The target is ESAT-6-like protein from Mycobacterium.

Target sequence: MAYELAMKLEAMATAAHVLTNQADELKDELDSIARQWRELSSTWTGVAASAYQPPWQEWYSGAATAAAILEEHSQLLMRSVDLMLDHENTAAKAFEALYRKGPAV

Starting antibody Fv, numbered sequentially along each chain: VH: QVQLQQPGAELVKPGASVKLSCKASGYTLTIVIMNWVKQRPGQGLEWIGNIFTFNGLTHYNEKFKNKATLTVDTSSSTAYMQLSSLTSDDSAVYYCANRIGGDDYWGQGTLVTVSA VL: DIVMTQAAPSVPVTPGESVSISCRSSKSLLIGEGVYGLYWFLQRPGQSPQLLIYRASNRASGVPDRFSGSGSGTAFTLRISRVEAEDVGVYYCLQSYQTPYTFGAGTKLELK

Predicted structure:
């Protein structure tokens, strides 16, 4: 029972960790791409450079949203872990309180 | 009775590292989440991170991920936090804490003083 | 990061009075089905923090029933009826909805 609970909690916590890592990696890649874009566009002048900025910003915003969604799901799993742990420990405490009063109670 | 025991004080030099202990008694550290909290003198509380005792998986506040390293030794029922590259900003009381069944347990705190 | 705001840095009280301490979060702390990731702690001078209220409205074991928690969404209140001298200290709210977990700056309860 305790071992089975620990395995479930480990699986959920590991999944949350993986999602956070994936979100962070995506954010790091986006930052790298954004820096390269800034360097490239700083040497452009005229209408072509101005026309490229809106499609770039739209793409970047969408990618950043995807990273945020991954992080939100990670936090959901962590909250679920916390709720599962709290529920199981509350039940164990209730059983111990009955045991301390003795079987005849 | 659940207790978390921490040493009272540590005096360390800038640039050094310190490893703070948090020993649990009255229960087994098999299925808990141990949290660590910083409190600078006269100031509020700041969450550093936590560790799942059953597998050692950690989560850090980004502010501390290059400062603190959390570990646990379940055979001795002891959680550890190592603080590296100490500066005067690291002078604070450090608490370990966990919650069991709607109750919480806090250590007495370790006062870390970083002084030349 | 979720910002936790306790607007009053201190509240002076006379023993026997009732007092309310407010905490507001920058994001909803609703986990689900009326459960909020919001906690209240008391830190008496020279002591470790002590849990008073968990999940916004549940008293921790051994906490007197003159302490109660309420609120929802982003606004939470700790109420202390008939304040006693032993209630002095700093009250902190904490969110555990989203990492990094964050505390409010604290509200100090002082005797007049």
């Amino acid at each position: 029972m305790a071992y089975e609970l620990a395995m479930k909690l480990e699986a959920m916590a590991t999944a949350a960790h993986v999602l956070t890592n994936q979100a962070d990696e995506l954010k790091d890649e986006l930052d790298s791409i954004a820096r390269q874009w800034r360097e490239l566009s700083s040497t452009w002048t005229g209408v072509a450079a101005s026309a490229y900025q809106p499609p770039w910003q739209e793409w970047y915003s969408g990618a950043a949203t995807a990273a945020a969604i991954l992080e939100e799901h990670s936090q959901l799993l962590m909250r679920s872990v916390d709720l599962m742990l709290d529920h199981e420990n509350t039940a164990a405490k209730a059983f111990e309180a009955l045991y301390r009063k003795g079987p005849a109670v | 009775q659940v207790q978390l025991q921490q040493p009272g004080a540590e005096l360390v030099k800038p640039g050094a590292s310190v490893k703070l202990s948090c020993k649990a008694s009255g229960y087994t550290l098999t299925i808990v989440i141990m949290n660590w909290v910083k409190q600078r003198p006269g100031q509020g509380l700041e969450w550093i991170g936590n560790i799942f005792t059953f597998n050692g998986l950690t989560h850090y506040n980004e502010k501390f991920k290059n400062k603190a390293t959390l570990t646990v030794d379940t055979s001795s029922s002891t959680a550890y936090m190592q603080l590296s590259s100490l500066t005067s900003d690291d002078s604070a009381v450090y608490y370990c804490a966990n919650r069991i069944g709607g109750d919480d347990y806090w250590g007495q705190g370790t006062l870390v003083t970083v002084s030349a | 990061d979720i910002v936790m705001t306790q607007a009053a840095p201190s509240v002076p009280v006379t023993p026997g009075e009732s007092v309310s301490i407010s905490c507001r979060s920058s994001k909803s702390l609703l986990i689900g089905e009326g459960v909020y990731g919001l906690y209240w702690f008391l830190q008496r001078p020279g002591q470790s923090p002590q849990l008073l209220i968990y999940r916004a409205s549940n008293r921790a074991s051994g906490v007197p029933d003159r302490f109660s928690g309420s609120g929802s969404g982003t606004a939470f209140t700790l109420r202390i009826s008939r304040v006693e001298a032993e209630d002095v200290g700093v009250y902190y709210c904490l969110q555990s909805y989203q990492t990094p977990y964050t505390f409010g700056a604290g509200t100090k309860l002082e005797l007049k």

Every structure and binding outcome here is computed, and none has been measured.

## Step 1: Light-chain Val35

Problem: Should light-chain V35A bind the target worse than the starting design, our incumbent?

Solution: No, predicted binding is about the same. Val35, in CDR-L1, only grazes target Leu83, and alanine makes no lasting contact, so there seems little to lose. The incumbent stays.

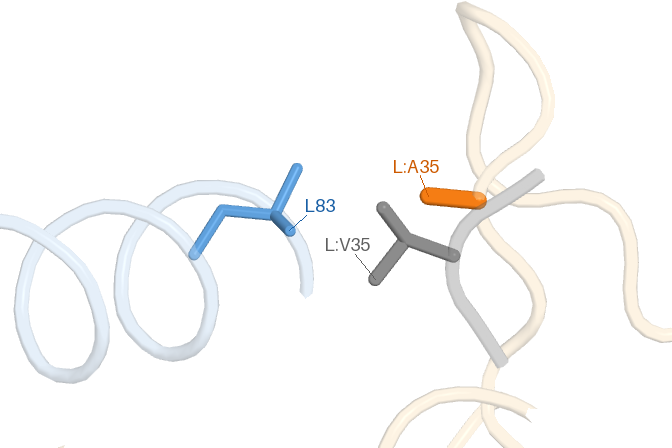
Light-chain V35A beside target Leu83, with the old side chain gray, the new one orange and target residues blue. Dashes in these pictures mark polar contacts in a single prediction; some don't hold up in repeat predictions, and the text doesn't count them.

## Step 2: Edits across four loops

Problem: Are heavy-chain L57F and I100T with light-chain V35A and Q98R harmful or helpful?

Solution: Helpful, the prediction says. Light-chain Arg98 keeps glutamine's contact with target Gln75 and adds a salt bridge to target Glu72. Heavy-chain Thr100 still meets target Asn89, now with a backbone hydrogen bond, and also reaches target Leu85. Heavy-chain Phe57 covers target Ala13, Thr14 and His17, as leucine did.

The new polar contacts may explain the gain, though no edit can claim it alone. All four carry forward.

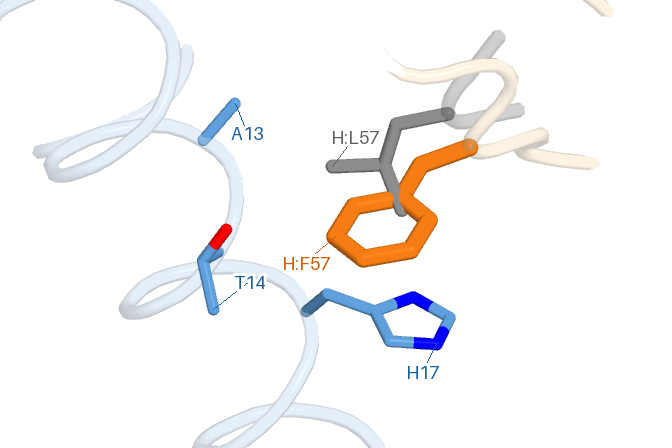
Heavy-chain L57F with target Ala13, Thr14 and His17.

## Step 3: Heavy-chain Phe54

Problem: Up, down or flat: binding after heavy-chain F54L?

Solution: Flat, as modelled. In CDR-H2, Phe54 lies against target Leu9, Glu10 and Ala13, while leucine reaches only Glu10. Heavy-chain Thr100 also loses its hydrogen bond to target Asn89. Heavy-chain Phe52 picks up target Leu9, perhaps compensating. The incumbent stays.

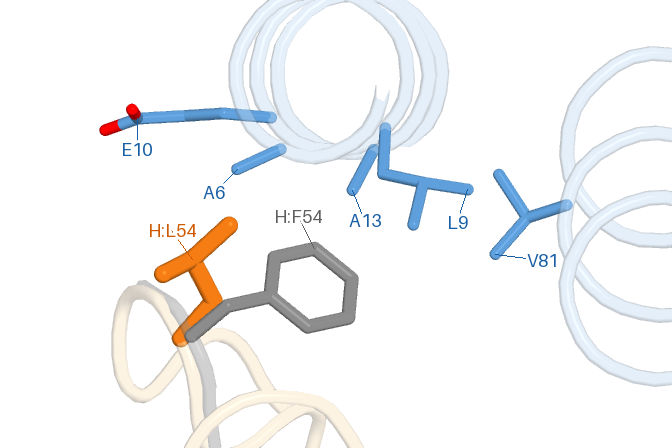
Heavy-chain F54L with target Ala6, Leu9, Glu10, Ala13 and Val81.

## Step 4: Three positions revisited, plus Lys27

Problem: Would heavy-chain F57N and T100E with light-chain K27F and R98P outcompete the incumbent?

Solution: No, they are predicted to lose badly. No reliable pose emerges, so only the old contacts offer clues. Light-chain Pro98 cannot form arginine's salt bridge to target Glu72, which light-chain Lys27 only brushes. Heavy-chain Asn57 gives up the ring against target His17, and heavy-chain Glu100 could bring negative charge near target Asp86. Any of these might contribute, and none is kept.

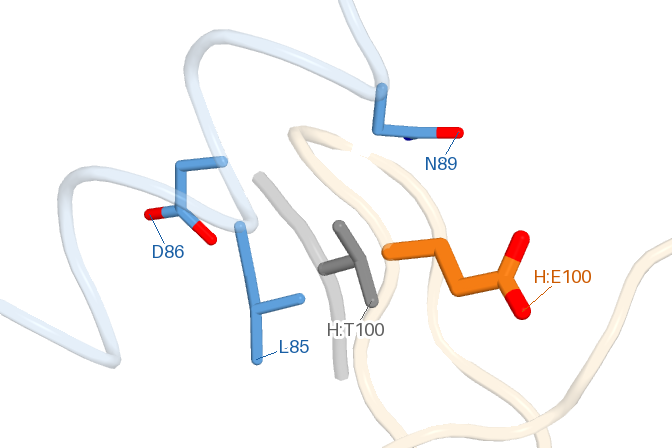
Heavy-chain T100E laid onto the earlier design's pose, with target Leu85, Asp86 and Asn89.

## Step 5: Heavy-chain Arg99

Problem: Does heavy-chain R99I compromise binding relative to the incumbent?

Solution: No, it roughly matches it in the prediction. Arg99, in CDR-H3, forms salt bridges with target Asp82 and Asp86, whereas isoleucine has no persistent contact. The contacts do not explain the tie, although salt bridges can be worth little once the cost of shedding water is paid. Arg99 stays.

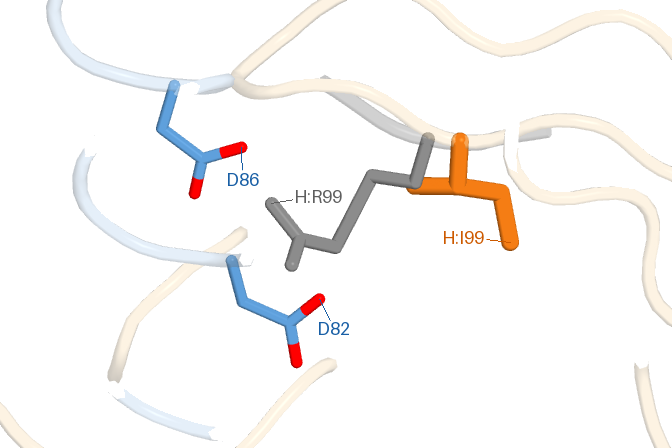
Heavy-chain R99I with target Asp82 and Asp86.

## Step 6: Heavy-chain Ile33

Problem: Should heavy-chain I33W bind worse than the incumbent?

Solution: Yes, it is expected to bind far worse. Ile33, in CDR-H1, rests against target Leu85, and with tryptophan the complex cannot be placed with confidence. A broad, rigid ring may simply not fit here. Ile33 stays.

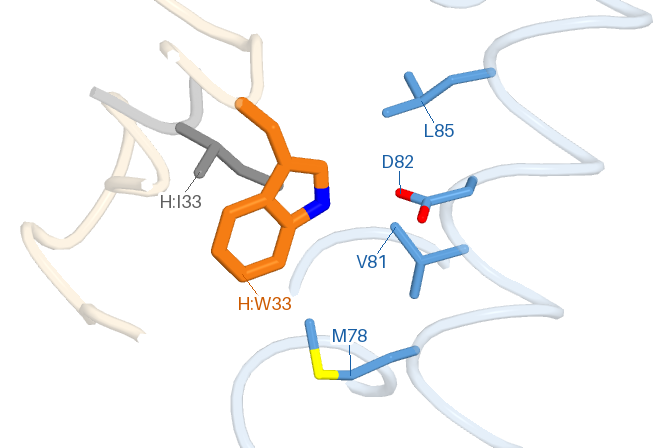
Heavy-chain I33W with target Met78, Val81, Asp82 and Leu85.

## Step 7: CDR-H3 and the light chain

Problem: Are heavy-chain G101T and D103S with light-chain Y39F and R55L harmful or helpful?

Solution: Harmful, by the prediction. Heavy-chain Thr101 loses glycine's backbone hydrogen bond to target Asp86. Heavy-chain Ser103 loses aspartate's salt bridge to target Lys93 and hydrogen bond to target Asn89. Light-chain Leu55 still touches target Leu83 and Asp86 but cannot form arginine's salt bridge, while light-chain position 39 remains marginal.

The pose shifts, and heavy-chain Thr100 leaves target Asn89. Dismantling this polar network probably accounts for the decline. The incumbent stays.

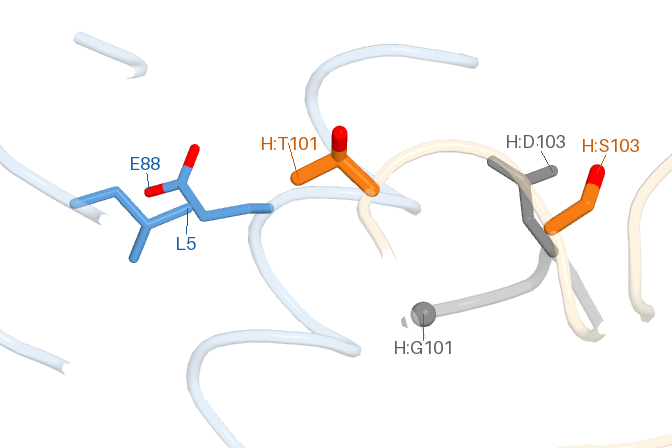
Heavy-chain G101T and D103S, with the old binder laid onto the new pose and target Leu5 and Glu88 drawn.

## Step 8: The heavy-chain loops and CDR-L3

Problem: Up, down or flat: binding after heavy-chain I31L, F52I and D103T with light-chain T99S?

Solution: Down, as computed. Heavy-chain Leu31 leaves target Ala6 as the pose shifts, and heavy-chain Ile52 extends from target Ala13 to Thr14 and His17. Light-chain Ser99 keeps its hydrogen bonds to target Gln75 but, lacking threonine's methyl, loses target Met78. Heavy-chain Thr103 gives up target Asn89 and Lys93.

Steps 7 and 8 both remove heavy-chain Asp103, which suggests it matters without isolating it. The incumbent stays.

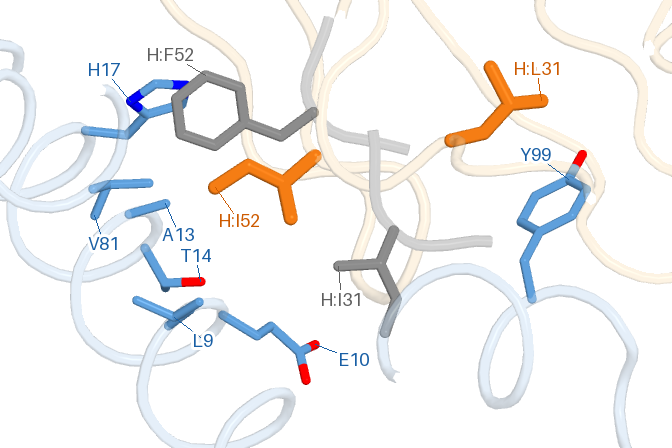
Heavy-chain F52I and I31L with target Leu9, Glu10, Ala13, Thr14, His17, Val81 and Tyr99.

## Step 9: Heavy-chain Phe57

Problem: Would heavy-chain F57L outcompete the incumbent?

Solution: Plausibly not; they look evenly matched in the prediction. Leucine keeps target His17 but drops Ala13 and Thr14, so either hydrophobic side chain seems adequate. This reversal also suggests that step 2 owed more to heavy-chain I100T or light-chain Q98R than to heavy-chain L57F. Phe57 stays.

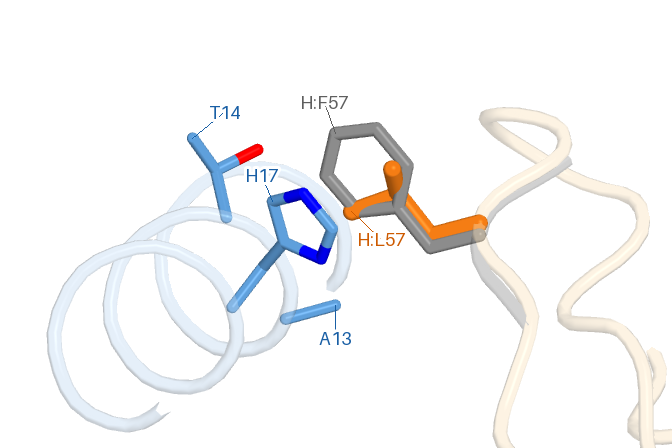
Heavy-chain F57L with target Ala13, Thr14 and His17.

## Step 10: Two edits on each chain

Problem: Do heavy-chain F54G and G101K with light-chain R55Y and Y97W compromise binding?

Solution: Yes, severely in the prediction, which finds no dependable pose. Heavy-chain Gly54 has no side chain to cover target Leu9, Glu10 and Ala13. Heavy-chain Lys101 adds bulk where the backbone meets target Asp86, and light-chain Tyr55 lacks the charge to pair with that aspartate. Light-chain Trp97 enlarges the ring against target Arg79. These possible causes cannot be separated, and the incumbent stays.

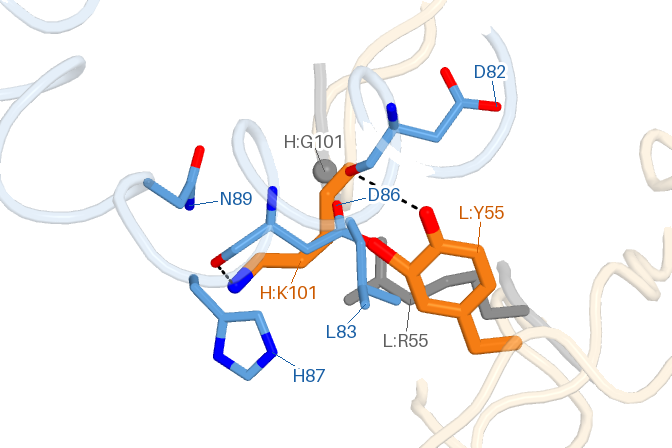
Light-chain R55Y and heavy-chain G101K with target Asp82, Leu83, Asp86, His87 and Asn89.

## Step 11: Light-chain Tyr97

Problem: Should light-chain Y97L bind worse than the incumbent?

Solution: Yes, predicted binding is far worse, with no credible pose. Tyr97, in CDR-L3, lies against target Arg79 and hydrogen-bonds to it through the backbone. Leucine has the same backbone atoms, so the side chain is the likely difference: tyrosine's flat ring may suit arginine and hold the loop in position. Tyr97 stays.

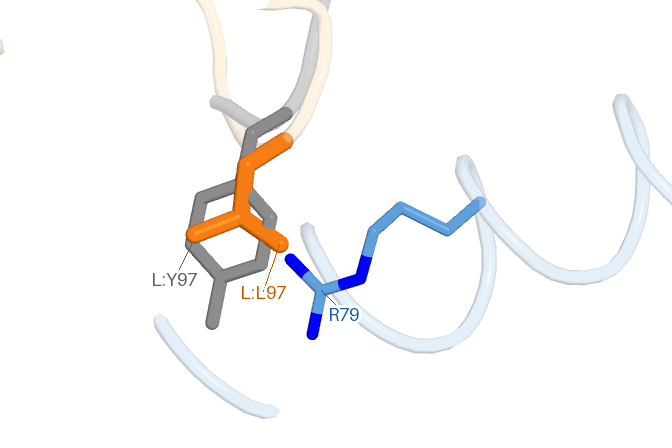
Light-chain Y97L with target Arg79.

## Step 12: Positions 57, 100 and 97

Problem: Are heavy-chain F57T and T100R with light-chain Y97I harmful or helpful?

Solution: Very harmful, the prediction suggests, and the pose is unresolved. Heavy-chain Thr57 offers less surface to target His17, and heavy-chain Arg100 puts a long, charged side chain by target Leu85 and Asn89. Given step 11, removing the light-chain ring from target Arg79 could be enough on its own. The incumbent stays.

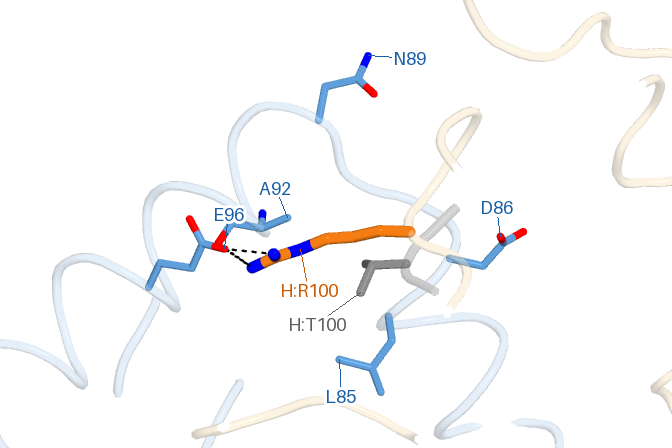
Heavy-chain T100R with target Leu85, Asp86, Asn89, Ala92 and Glu96.

## Step 13: Heavy-chain Asn55

Problem: Up, down or flat: binding after heavy-chain N55D?

Solution: Up, as modelled. Asn55, in CDR-H2, only skims target Glu10, Ala13 and Thr14. Aspartate hydrogen-bonds to target His17, and a carboxylate is a good acceptor for a histidine NH.

The pose also shifts. Heavy-chain Thr30 and Ile31 gain contacts along target Ala6, Leu9 and Glu10, while heavy-chain Ile33, Phe52 and His59 lose target Leu85, Ala13 and Met78, respectively. The edit earns the credit, though the new bond may be only part of the reason. Asp55 carries forward.

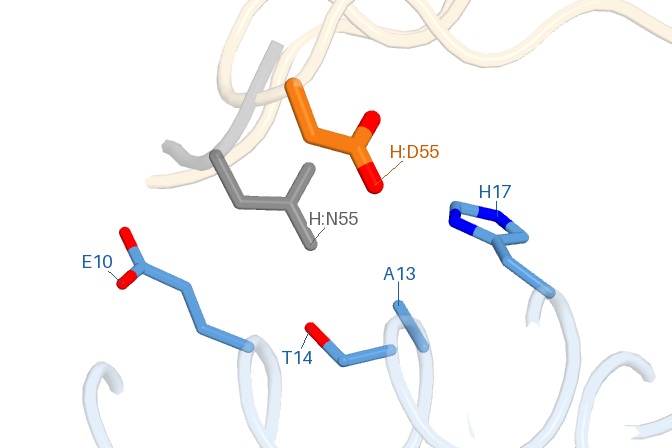
Heavy-chain N55D with target Glu10, Ala13, Thr14 and His17.

## Step 14: Positions 26, 55 and 98

Problem: Would heavy-chain G26T and D55E with light-chain R98F outcompete the incumbent?

Solution: No, they are expected to lose heavily, and no trustworthy pose appears. Light-chain Phe98 cannot form a salt bridge with target Glu72. Heavy-chain Glu55 keeps the charge, but its extra length may misalign it with target His17. Heavy-chain Gly26 has no stable target contact, so threonine might act through loop shape. The cause is uncertain, and the incumbent stays.

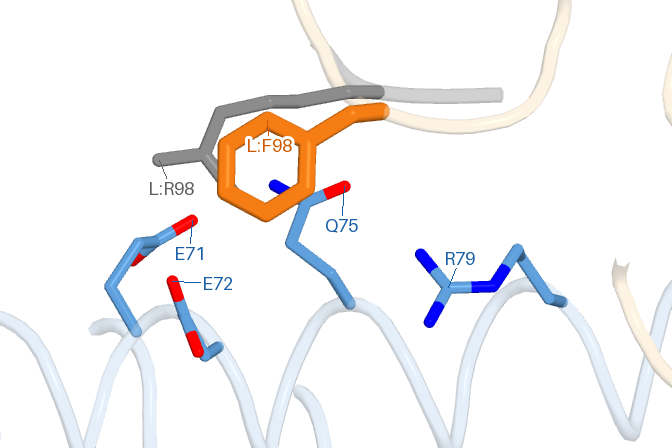
Light-chain R98F with target Glu71, Glu72, Gln75 and Arg79.

## Step 15: Another set at 57, 100 and 97

Problem: Do heavy-chain F57R and T100P with light-chain Y97L compromise binding?

Solution: Yes, predicted binding falls sharply, with no convincing pose. Heavy-chain Arg57 replaces a ring now resting on target His17 and Thr20, and heavy-chain Pro100 constrains the backbone by target Leu85. Light-chain Y97L already does comparable damage alone, so we learn little about its companions. The incumbent stays.

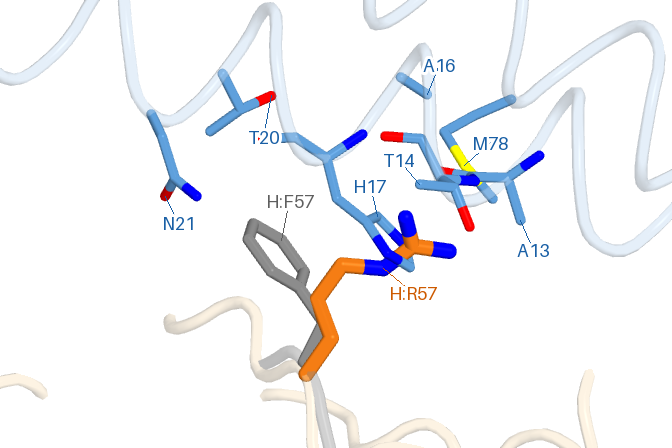
Heavy-chain F57R laid onto the earlier design's pose, with target Ala13, Thr14, Ala16, His17, Thr20, Asn21 and Met78.

## Step 16: Positions 33, 52 and 31

Problem: Should heavy-chain I33K and F52W with light-chain I31E bind worse than the incumbent?

Solution: No, they are predicted to bind better. Heavy-chain Ile33 only brushes target Asp82 and Leu85, whereas lysine forms a salt bridge with Asp82. Slender and flexible, it may fit where tryptophan apparently could not. Heavy-chain Trp52 keeps phenylalanine's contacts with target His17 and Met78, adds Ala13 and Val81, and hydrogen-bonds to His17. Light-chain Glu31 loses target Leu83 but stays against target Arg79, a compatible charge, though no salt bridge appears.

As the pose shifts, heavy-chain His59 regains target Met78, Arg99 pairs with target Asp86, and Thr30 leaves target Ala6. The edits share the credit and all carry forward.

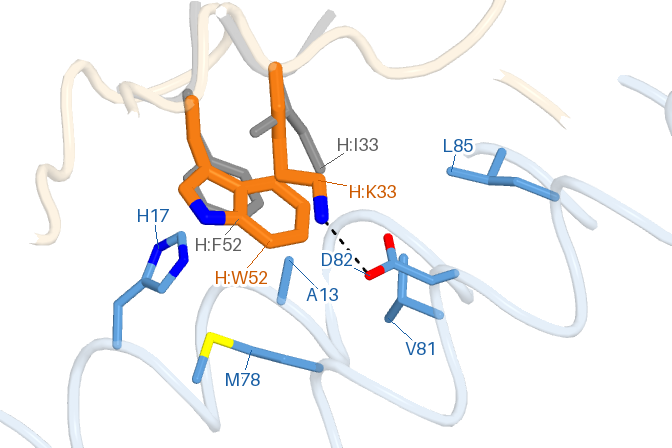
Heavy-chain F52W and I33K with target Ala13, His17, Met78, Val81, Asp82 and Leu85.

## What the predictions favor

The step 16 design is the overall best, with far better predicted binding than the start and a moderately confident interface. It carries heavy-chain I33K, F52W, N55D, L57F and I100T, plus light-chain I31E, V35A and Q98R.

Final sequence: VH: QVQLQQPGAELVKPGASVKLSCKASGYTLTIVKMNWVKQRPGQGLEWIGNIWTFDGFTHYNEKFKNKATLTVDTSSSTAYMQLSSLTSDDSAVYYCANRTGGDDYWGQGTLVTVSA VL: DIVMTQAAPSVPVTPGESVSISCRSSKSLLEGEGAYGLYWFLQRPGQSPQLLIYRASNRASGVPDRFSGSGSGTAFTLRISRVEAEDVGVYYCLQSYRTPYTFGAGTKLELK

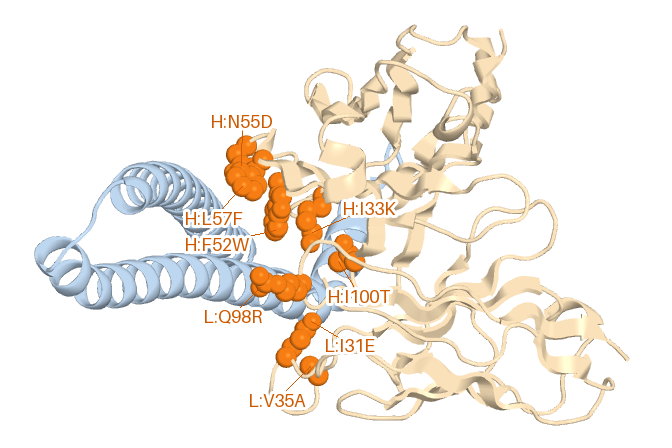
The final complex, with the target pale blue, the binder pale orange and side chains that differ from the start as orange spheres.

On this helical target, the predictions favor covering target Ala13, His17, Met78 and Val81 with an aromatic at heavy-chain 52, flanked by hydrophobic side chains at 54 and 57, where leucine also serves. The best-isolated preferences are aspartate at heavy-chain 55 for target His17 and tyrosine at light-chain 97 for target Arg79.

Elsewhere they favor complementary charges, on evidence from grouped edits: light-chain Arg98 for target Glu72, heavy-chain Lys33 for Asp82, light-chain Arg55 for Asp86 and heavy-chain Asp103 for Lys93. Heavy-chain Gly101 and light-chain Thr99 supply hydrogen bonds to target Asp86 and Gln75. Not every salt bridge is needed, as heavy-chain R99I suggests.

The predictions disfavor tryptophan at heavy-chain 33, leucine at light-chain 97, and combinations that strip polar partners from target Glu72 or from the patch formed by target Asp86, Asn89 and Lys93.